User: How does an antibody grip a surface crowded with acidic side chains and offering only a small hydrophobic patch? That is the problem at this site on a META domain-containing protein.

Target: MGNVQEDIVGTWRSEEPGAPELTFAEDGAVSGTDGCNRIVSRYTVAEDRAVIEAFATTKMACQGVDTWLGAASEAVPDGTELQILNSGGDAIGVLERVE

Starting Fv: VH: EVQLVQSGAEVKKPGASVKVSCKASGYTFTDHKISWVRQAPGQRLEWMGYITIRLNLQKYNEKFTGRVTITRDTSASTAYMELSSLRSEDTAVYYCAREYYQRGPRGVDLFDYWGQGTLVTVSS VL: DIQMTQSPSSLSASVGDRVTITCRASQDISNYLNWYQQKPGKAPKLLLYYADNLESGVPSRFSGSGSGTDYTLTISSLQPEDFATYFCQQSKRSPRTFGGGTKVEIK

Predicted structure:
Amino acid sequence: MGNVQEDIVGTWRSEEPGAPELTFAEDGAVSGTDGCNRIVSRYTVAEDRAVIEAFATTKMACQGVDTWLGAASEAVPDGTELQILNSGGDAIGVLERVE
Amino acid sequence: EVQLVQSGAEVKKPGASVKVSCKASGYTFTDHKISWVRQAPGQRLEWMGYITIRLNLQKYNEKFTGRVTITRDTSASTAYMELSSLRSEDTAVYYCAREYYQRGPRGVDLFDYWGQGTLVTVSS
Amino acid sequence: DIQMTQSPSSLSASVGDRVTITCRASQDISNYLNWYQQKPGKAPKLLLYYADNLESGVPSRFSGSGSGTDYTLTISSLQPEDFATYFCQQSKRSPRTFGGGTKVEIK
């Protein structure tokens, strides 16, 4: 059985254009980018996931960048991958653990 | 104690579909991914995709996009892989494998338990 | 996709020999590399994970090393039961990819 708090802490990134990224800190802070807009929020740990507080951000579009990570509401650690869900519980993308 | 038991060998004609089952036992089925990996005669292993059992989310190797469908039945602790529009080059042994995350300072995803394999032969 | 190139594709060695098999990734995989053994007609068996960690129950004559793009599996004193094909597999990025394998034959 994993410990979500222990598993989630660190930096997770996709190599797609814009390099969307989230960093989860031990103190409950989460920060990063959707590839175009800055993400700053907090998270709490539930059963098998991190629940990310709703955050306000600019909705800028960057050419060639899919800003899907801006809709992140939950993050489920799954080995070296982090499954990202929106507020409706739909999977919207995957980030990979950074060394 | 962990076991993955696959359905038996199949012979198919080109253009048909095949569905292979993989019944898991000895662990909590929803705690791990199941990957499907095939090995054509004399060829390297090819990863086809996985399913995250708990979330019912799939990721596929783009090589097989449009032809492979991975599903599960949690009440039966069984995963399935269906490959459609079969061709002769799809003749292979198809394995299911439990994808396990080894925890530690240097964690890694790995395939720690494998099914016995299912030979699928595609011939006219 | 990250391509995995193994060498040699096959080798013959005597009982007691040191055997070295190499695996090269097309880009850095940061030790996200596993080694498997496959005997004829059988499913693969995990030997090492994260480049150099020995799976439980695997004899200590097996060891791994390497970093970045270059990795090595070593069998320090080859035994008759080590006749098999060995292959590496990276888990850094999807899709998971495997090396072409190295067939080890005992003289």

Model: Carboxylates are costly to bury unless they get salt bridges or hydrogen bonds in exchange for water. At the start, HC K33 pairs with target D78 and E81, and LC R96 also pairs with E81. HC and LC mark the antibody's heavy and light chains, residues without a prefix are the target's, and numbering is sequential along each chain. Every structure and effect on binding here is predicted, not measured.

User: Taking that design as the baseline, what do HC T52→V, HC Y101→P, HC R103→S and LC Y32→P do?

Model: HC T52 grazes D78 and Q83, HC Y101 rests on G79, HC R103 meets G2 and pairs with D7, and LC Y32 covers T80. Computed binding goes down sharply. No reliable pose emerges, but the prolines may distort their loops as well as removing aromatic contacts.

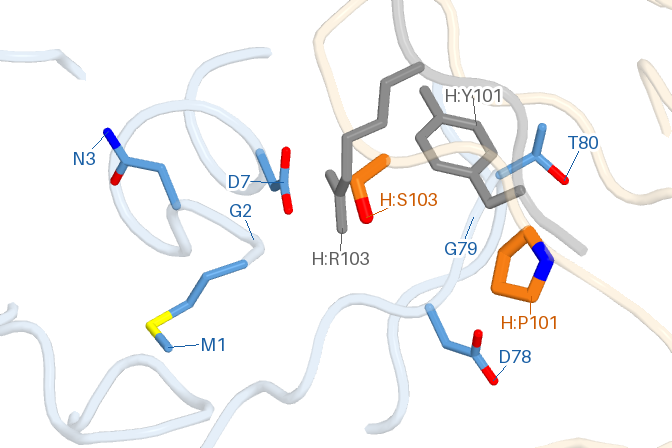
HC R103→S and HC Y101→P near target G2, D7 and G79, with old side chains gray, new ones orange and target residues blue. In every panel, a dashed line is a polar contact in that particular model; the text goes by what most predictions agree on, which may be fewer bonds.

User: What about HC Y50→F, HC R54→S, LC Y32→R and LC Y50→F?

Model: HC Y50 hydrogen-bonds to E81 and Q83, HC R54 pairs with D48, LC Y32 lies against T80, and LC Y50 has no persistent contact. This step is predicted to impair binding. The pose is uncertain, though losing a hydroxyl and a salt bridge could leave target carboxylates without partners.

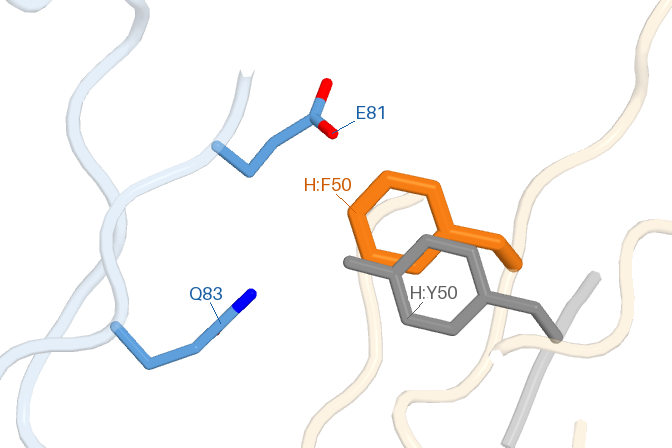
HC Y50→F beside target E81 and Q83.

User: And HC Y101→S, LC Q27→R, LC K92→R and LC R96→Y?

Model: HC Y101 touches G79 and LC R96 pairs with E81, while the other two make no lasting contact. The combination is expected to hurt badly. With no dependable pose, I can only suspect that positive charge elsewhere cannot replace the salt bridge to E81.

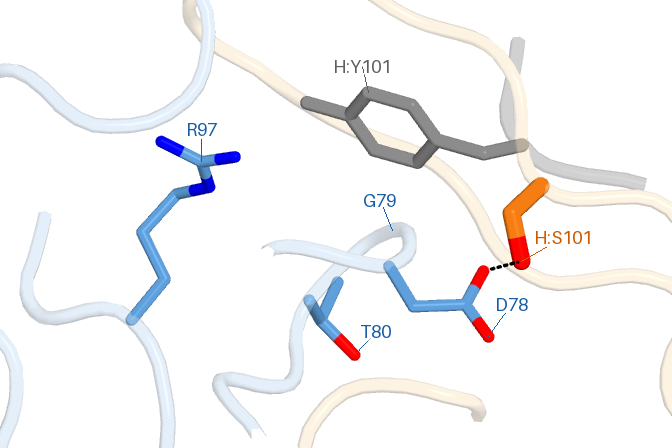
HC Y101→S near target D78, G79 and T80.

User: What does HC Y50→L do alone?

Model: The tyrosine lies against E81 and hydrogen-bonds to it and Q83. Computed binding falls steeply. The complex cannot be placed reliably, but this replacement isolates the position: leucine probably lacks the reach and polarity needed here.

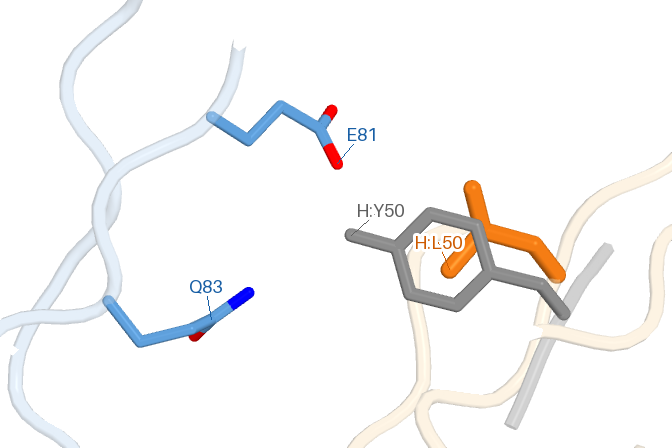
HC Y50→L beside target E81 and Q83.

User: And HC Y50→A with HC R103→S?

Model: The tyrosine serves E81 and Q83, and the arginine G2 and D7. This pair is predicted to impair binding greatly. No clear pose results, and both new side chains are probably too short to reach those partners.

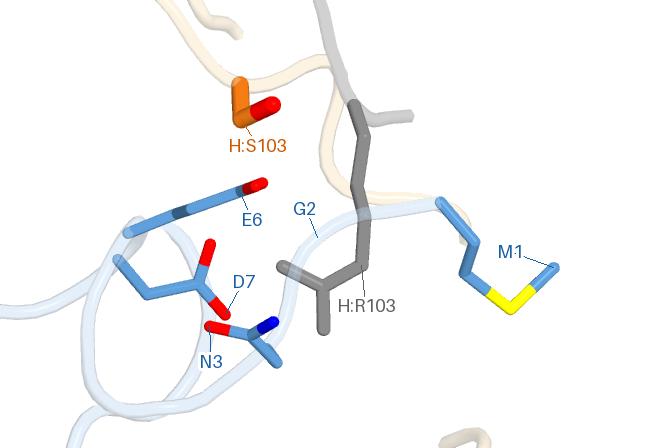
HC R103→S near target G2, E6 and D7.

User: How about HC T52→N, HC L57→F, HC Q102→K and LC S30→Y?

Model: HC T52 grazes D78 and Q83, HC L57 rests on A91, HC Q102 has no regular partner, and LC S30 brushes E99. Computed binding goes up, and all four enter the baseline. HC N52 hydrogen-bonds to D78, HC F57 spreads across Q83, A91 and V94, and LC K92 gains a hydrogen bond to the R97 backbone. HC K102 stays free and LC Y30 only brushes E99. Better coverage of the hydrophobic patch may contribute, though no replacement is isolated.

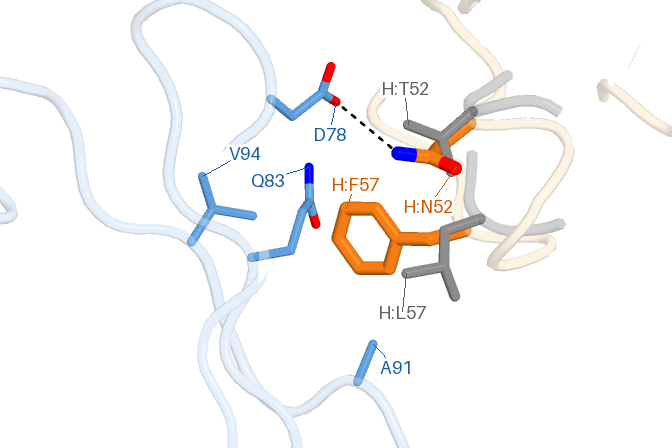
HC L57→F and HC T52→N with target D78, Q83, A91 and V94.

User: What happens with HC L110→F?

Model: The leucine has no consistent target contact. This replacement is predicted to improve binding greatly and joins the baseline. The phenylalanine also stays off the target, but HC Y101 now hydrogen-bonds to D7 and meets P77, and HC L55 reaches L85. The links from HC Y50 to Q83, HC N52 to D78 and HC R103 to D7 disappear. The effect seems indirect, perhaps a reshaping of CDR-H3.

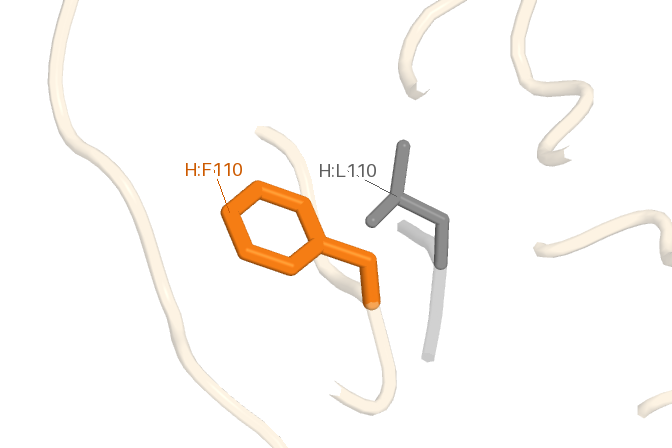
HC L110→F, with no target residue near enough to draw.

User: And LC R93→S?

Model: The arginine hydrogen-bonds to the backbone of R97 and V98. Computed binding is essentially unchanged, so the baseline keeps arginine. Serine just grazes E96, but new contacts from LC Y32 to R97 and HC D109 to G79 may compensate.

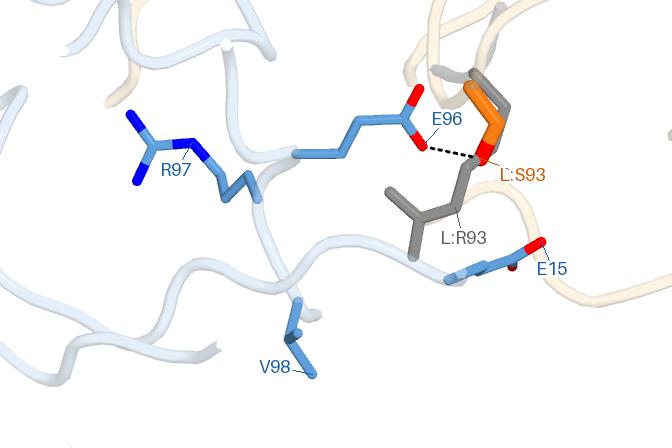
LC R93→S near target E15, E96, R97 and V98.

User: What about HC G104→N?

Model: The glycine lightly touches G2, E6 and D7. The replacement is expected to hurt. Asparagine only brushes M1, while HC Y50 regains Q83 and HC R103 regains D7. These contacts do not explain the decline; the loop may need glycine's flexibility.

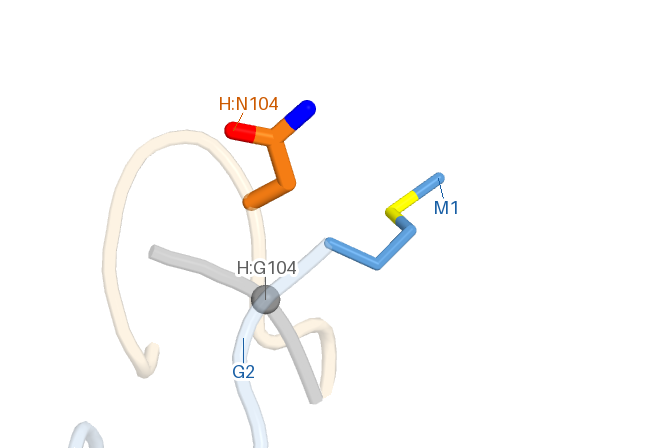
HC G104→N near target M1 and G2.

User: How does HC L55→D fare?

Model: The leucine sits against Q83, L85 and A91. Computed binding drops a long way. The antibody adopts a different pose, with the aspartate paired to R13, probably because burying a charge on the hydrophobic patch costs too much.

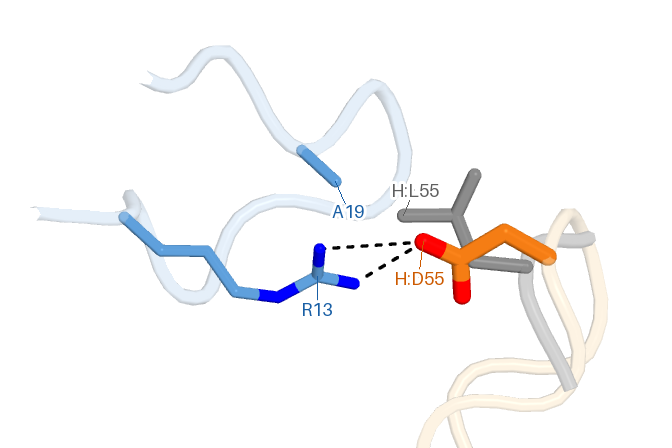
HC L55→D near target R13 and A19, with the old binder laid onto the new pose.

User: And HC Q58→I with HC D109→Q?

Model: HC Q58 makes no lasting contact, and HC D109 sits near the similarly charged D78. This step is expected to help, and the baseline takes both replacements. HC Q109 rests on G79 and hydrogen-bonds to the side chain and backbone of T80, while HC I58 stays off the target. HC P105 also meets E6, and LC Y32 bonds to R97. Relief of repulsion is a plausible reason, although the two replacements are not separated.

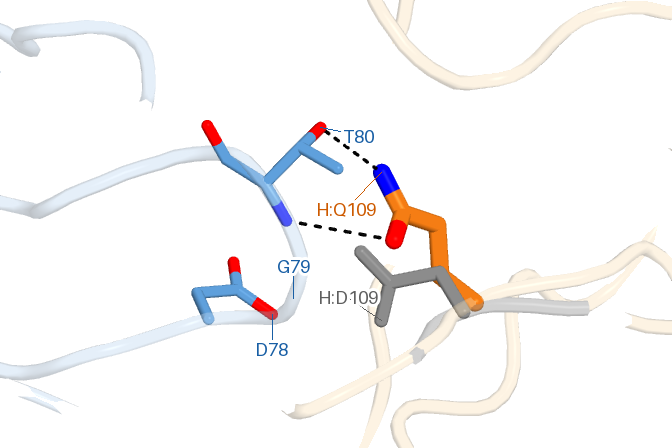
HC D109→Q beside target D78, G79 and T80.

User: What of HC R103→L and LC R96→K?

Model: HC R103 now only skims M1, G2, V4, E47 and D48, whereas LC R96 pairs with E81. Together they are predicted to impair binding severely. Leucine settles on G2 and D7, lysine hardly reaches E81, and CDR-H3 loses other contacts with E6, D7 and T80. Arginine's reach may matter at E81, but either replacement could be responsible.

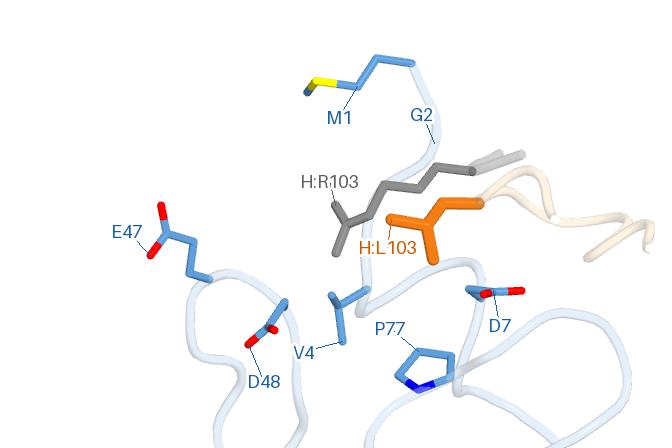
HC R103→L near target G2, V4, D7 and D48.

User: And HC N52→D with LC S94→G?

Model: HC N52 grazes D78 and Q83, while LC S94 hydrogen-bonds to E81 and, through its backbone, E96. Computed binding goes down. Aspartate lands near D78, and glycine keeps only the backbone bond. Repulsion and the missing hydroxyl probably outweigh new salt bridges from HC K59 to E81 and E96.

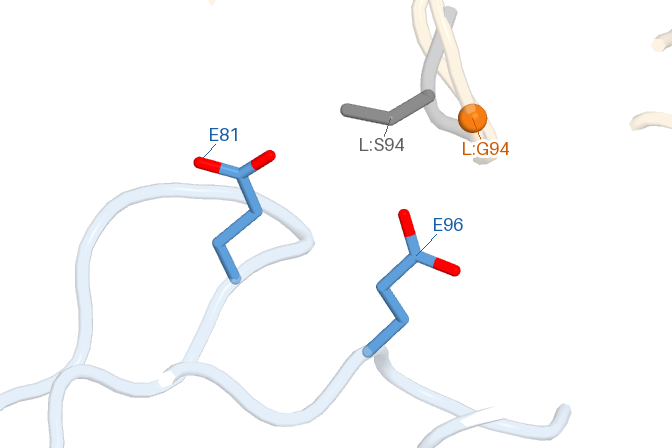
LC S94→G beside target E81 and E96.

User: What about HC K59→R, LC Y30→K, LC Y32→Q and LC R93→I?

Model: The old residues lie against V94, E99, T80 and E96, respectively. LC Y32 also bonds to R97, and LC R93 to the backbone of R97 and V98. This step is expected to hurt greatly. In a shifted pose, HC R59 pairs with E81 and E96 and LC I93 meets E15, but LC K30 disengages, LC Q32 scarcely reaches T80, and HC L55 leaves its patch. Extra salt bridges apparently cannot repay the lost packing.

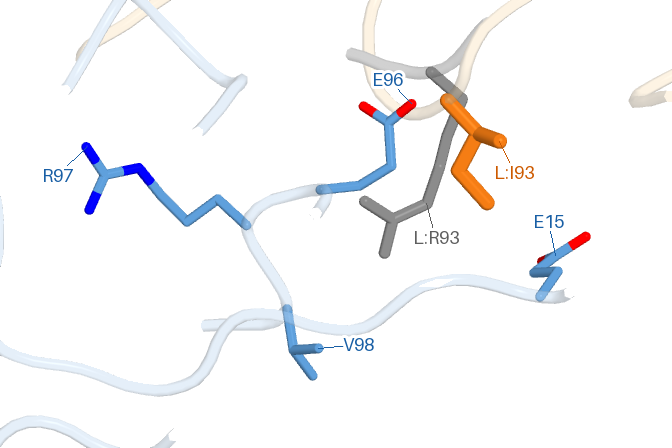
LC R93→I near target E15, E96, R97 and V98.

User: How do HC G107→Y and LC S94→Y do?

Model: The HC G107 backbone hydrogen-bonds to D7, and LC S94 bonds to E81 and E96. Computed binding goes far down. HC Y107 bonds to the E6 backbone and touches R97, while LC Y94 leans on E81. The pose shifts and HC L55 loses L85 and A91, suggesting that at least one ring is too bulky.

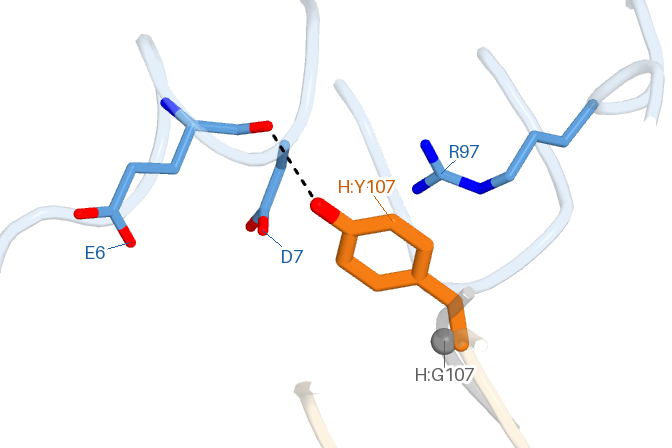
HC G107→Y near target E6, D7 and R97, with the old binder laid onto the new pose.

User: And HC R103→F, HC R106→V, HC G107→S and LC S94→G?

Model: HC R103 skims the target's N-terminus, E47 and D48. HC R106 lies against R97 despite their like charges and bonds to the E99 backbone. HC G107 holds D7, and LC S94 holds E81 and E96. The step is predicted to impair binding heavily. Without a trustworthy pose the cause is unclear, though CDR-H3 may lose its shape.

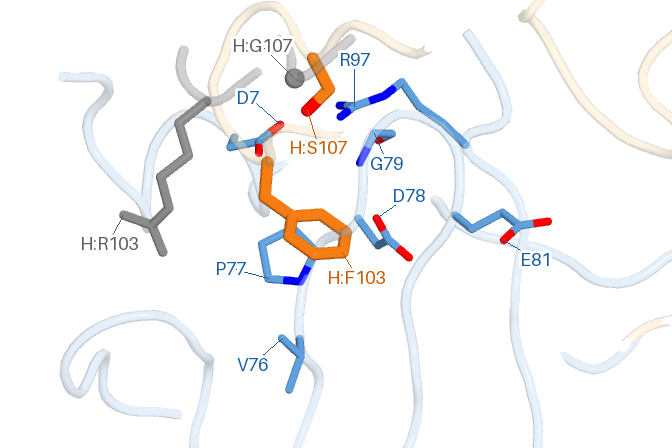
HC G107→S and HC R103→F near target D7, P77 and R97, with the variant laid onto the earlier design's pose.

User: Which design comes out best overall?

Model: The one carrying HC T52→N, HC L57→F, HC Q58→I, HC Q102→K, HC D109→Q, HC L110→F and LC S30→Y. Its computed binding is far above the start's, and its interface is confidently predicted.

Final Fv: VH: EVQLVQSGAEVKKPGASVKVSCKASGYTFTDHKISWVRQAPGQRLEWMGYINIRLNFIKYNEKFTGRVTITRDTSASTAYMELSSLRSEDTAVYYCAREYYKRGPRGVQFFDYWGQGTLVTVSS VL: DIQMTQSPSSLSASVGDRVTITCRASQDIYNYLNWYQQKPGKAPKLLLYYADNLESGVPSRFSGSGSGTDYTLTISSLQPEDFATYFCQQSKRSPRTFGGGTKVEIK

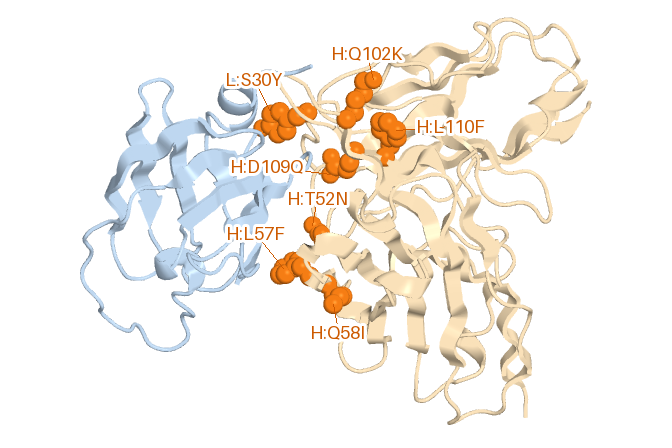
The whole final complex, with the target pale blue, the binder pale orange and side chains that differ from the start as orange spheres.

User: So what does this target want from a binder?

Model: The predictions favor well-placed partners for its acids: HC K33 at D78 and E81, with LC R96 and the hydroxyls of HC Y50 and LC S94 also around E81. They favor hydrophobic HC L55 and HC F57 over L85, A91 and V94, tyrosines at HC 101 and LC 32 along P77 to T80, and neutral, polar HC Q109 at T80. Behind the interface, they prefer phenylalanine to leucine at HC 110.

They disfavor acids on the hydrophobic patch, probably also acids near D78, and larger residues in place of HC G104 or, less certainly, HC G107 and LC S94. The evidence is clearest at HC 50, 55, 104 and 110, where single replacements isolate the predicted effect.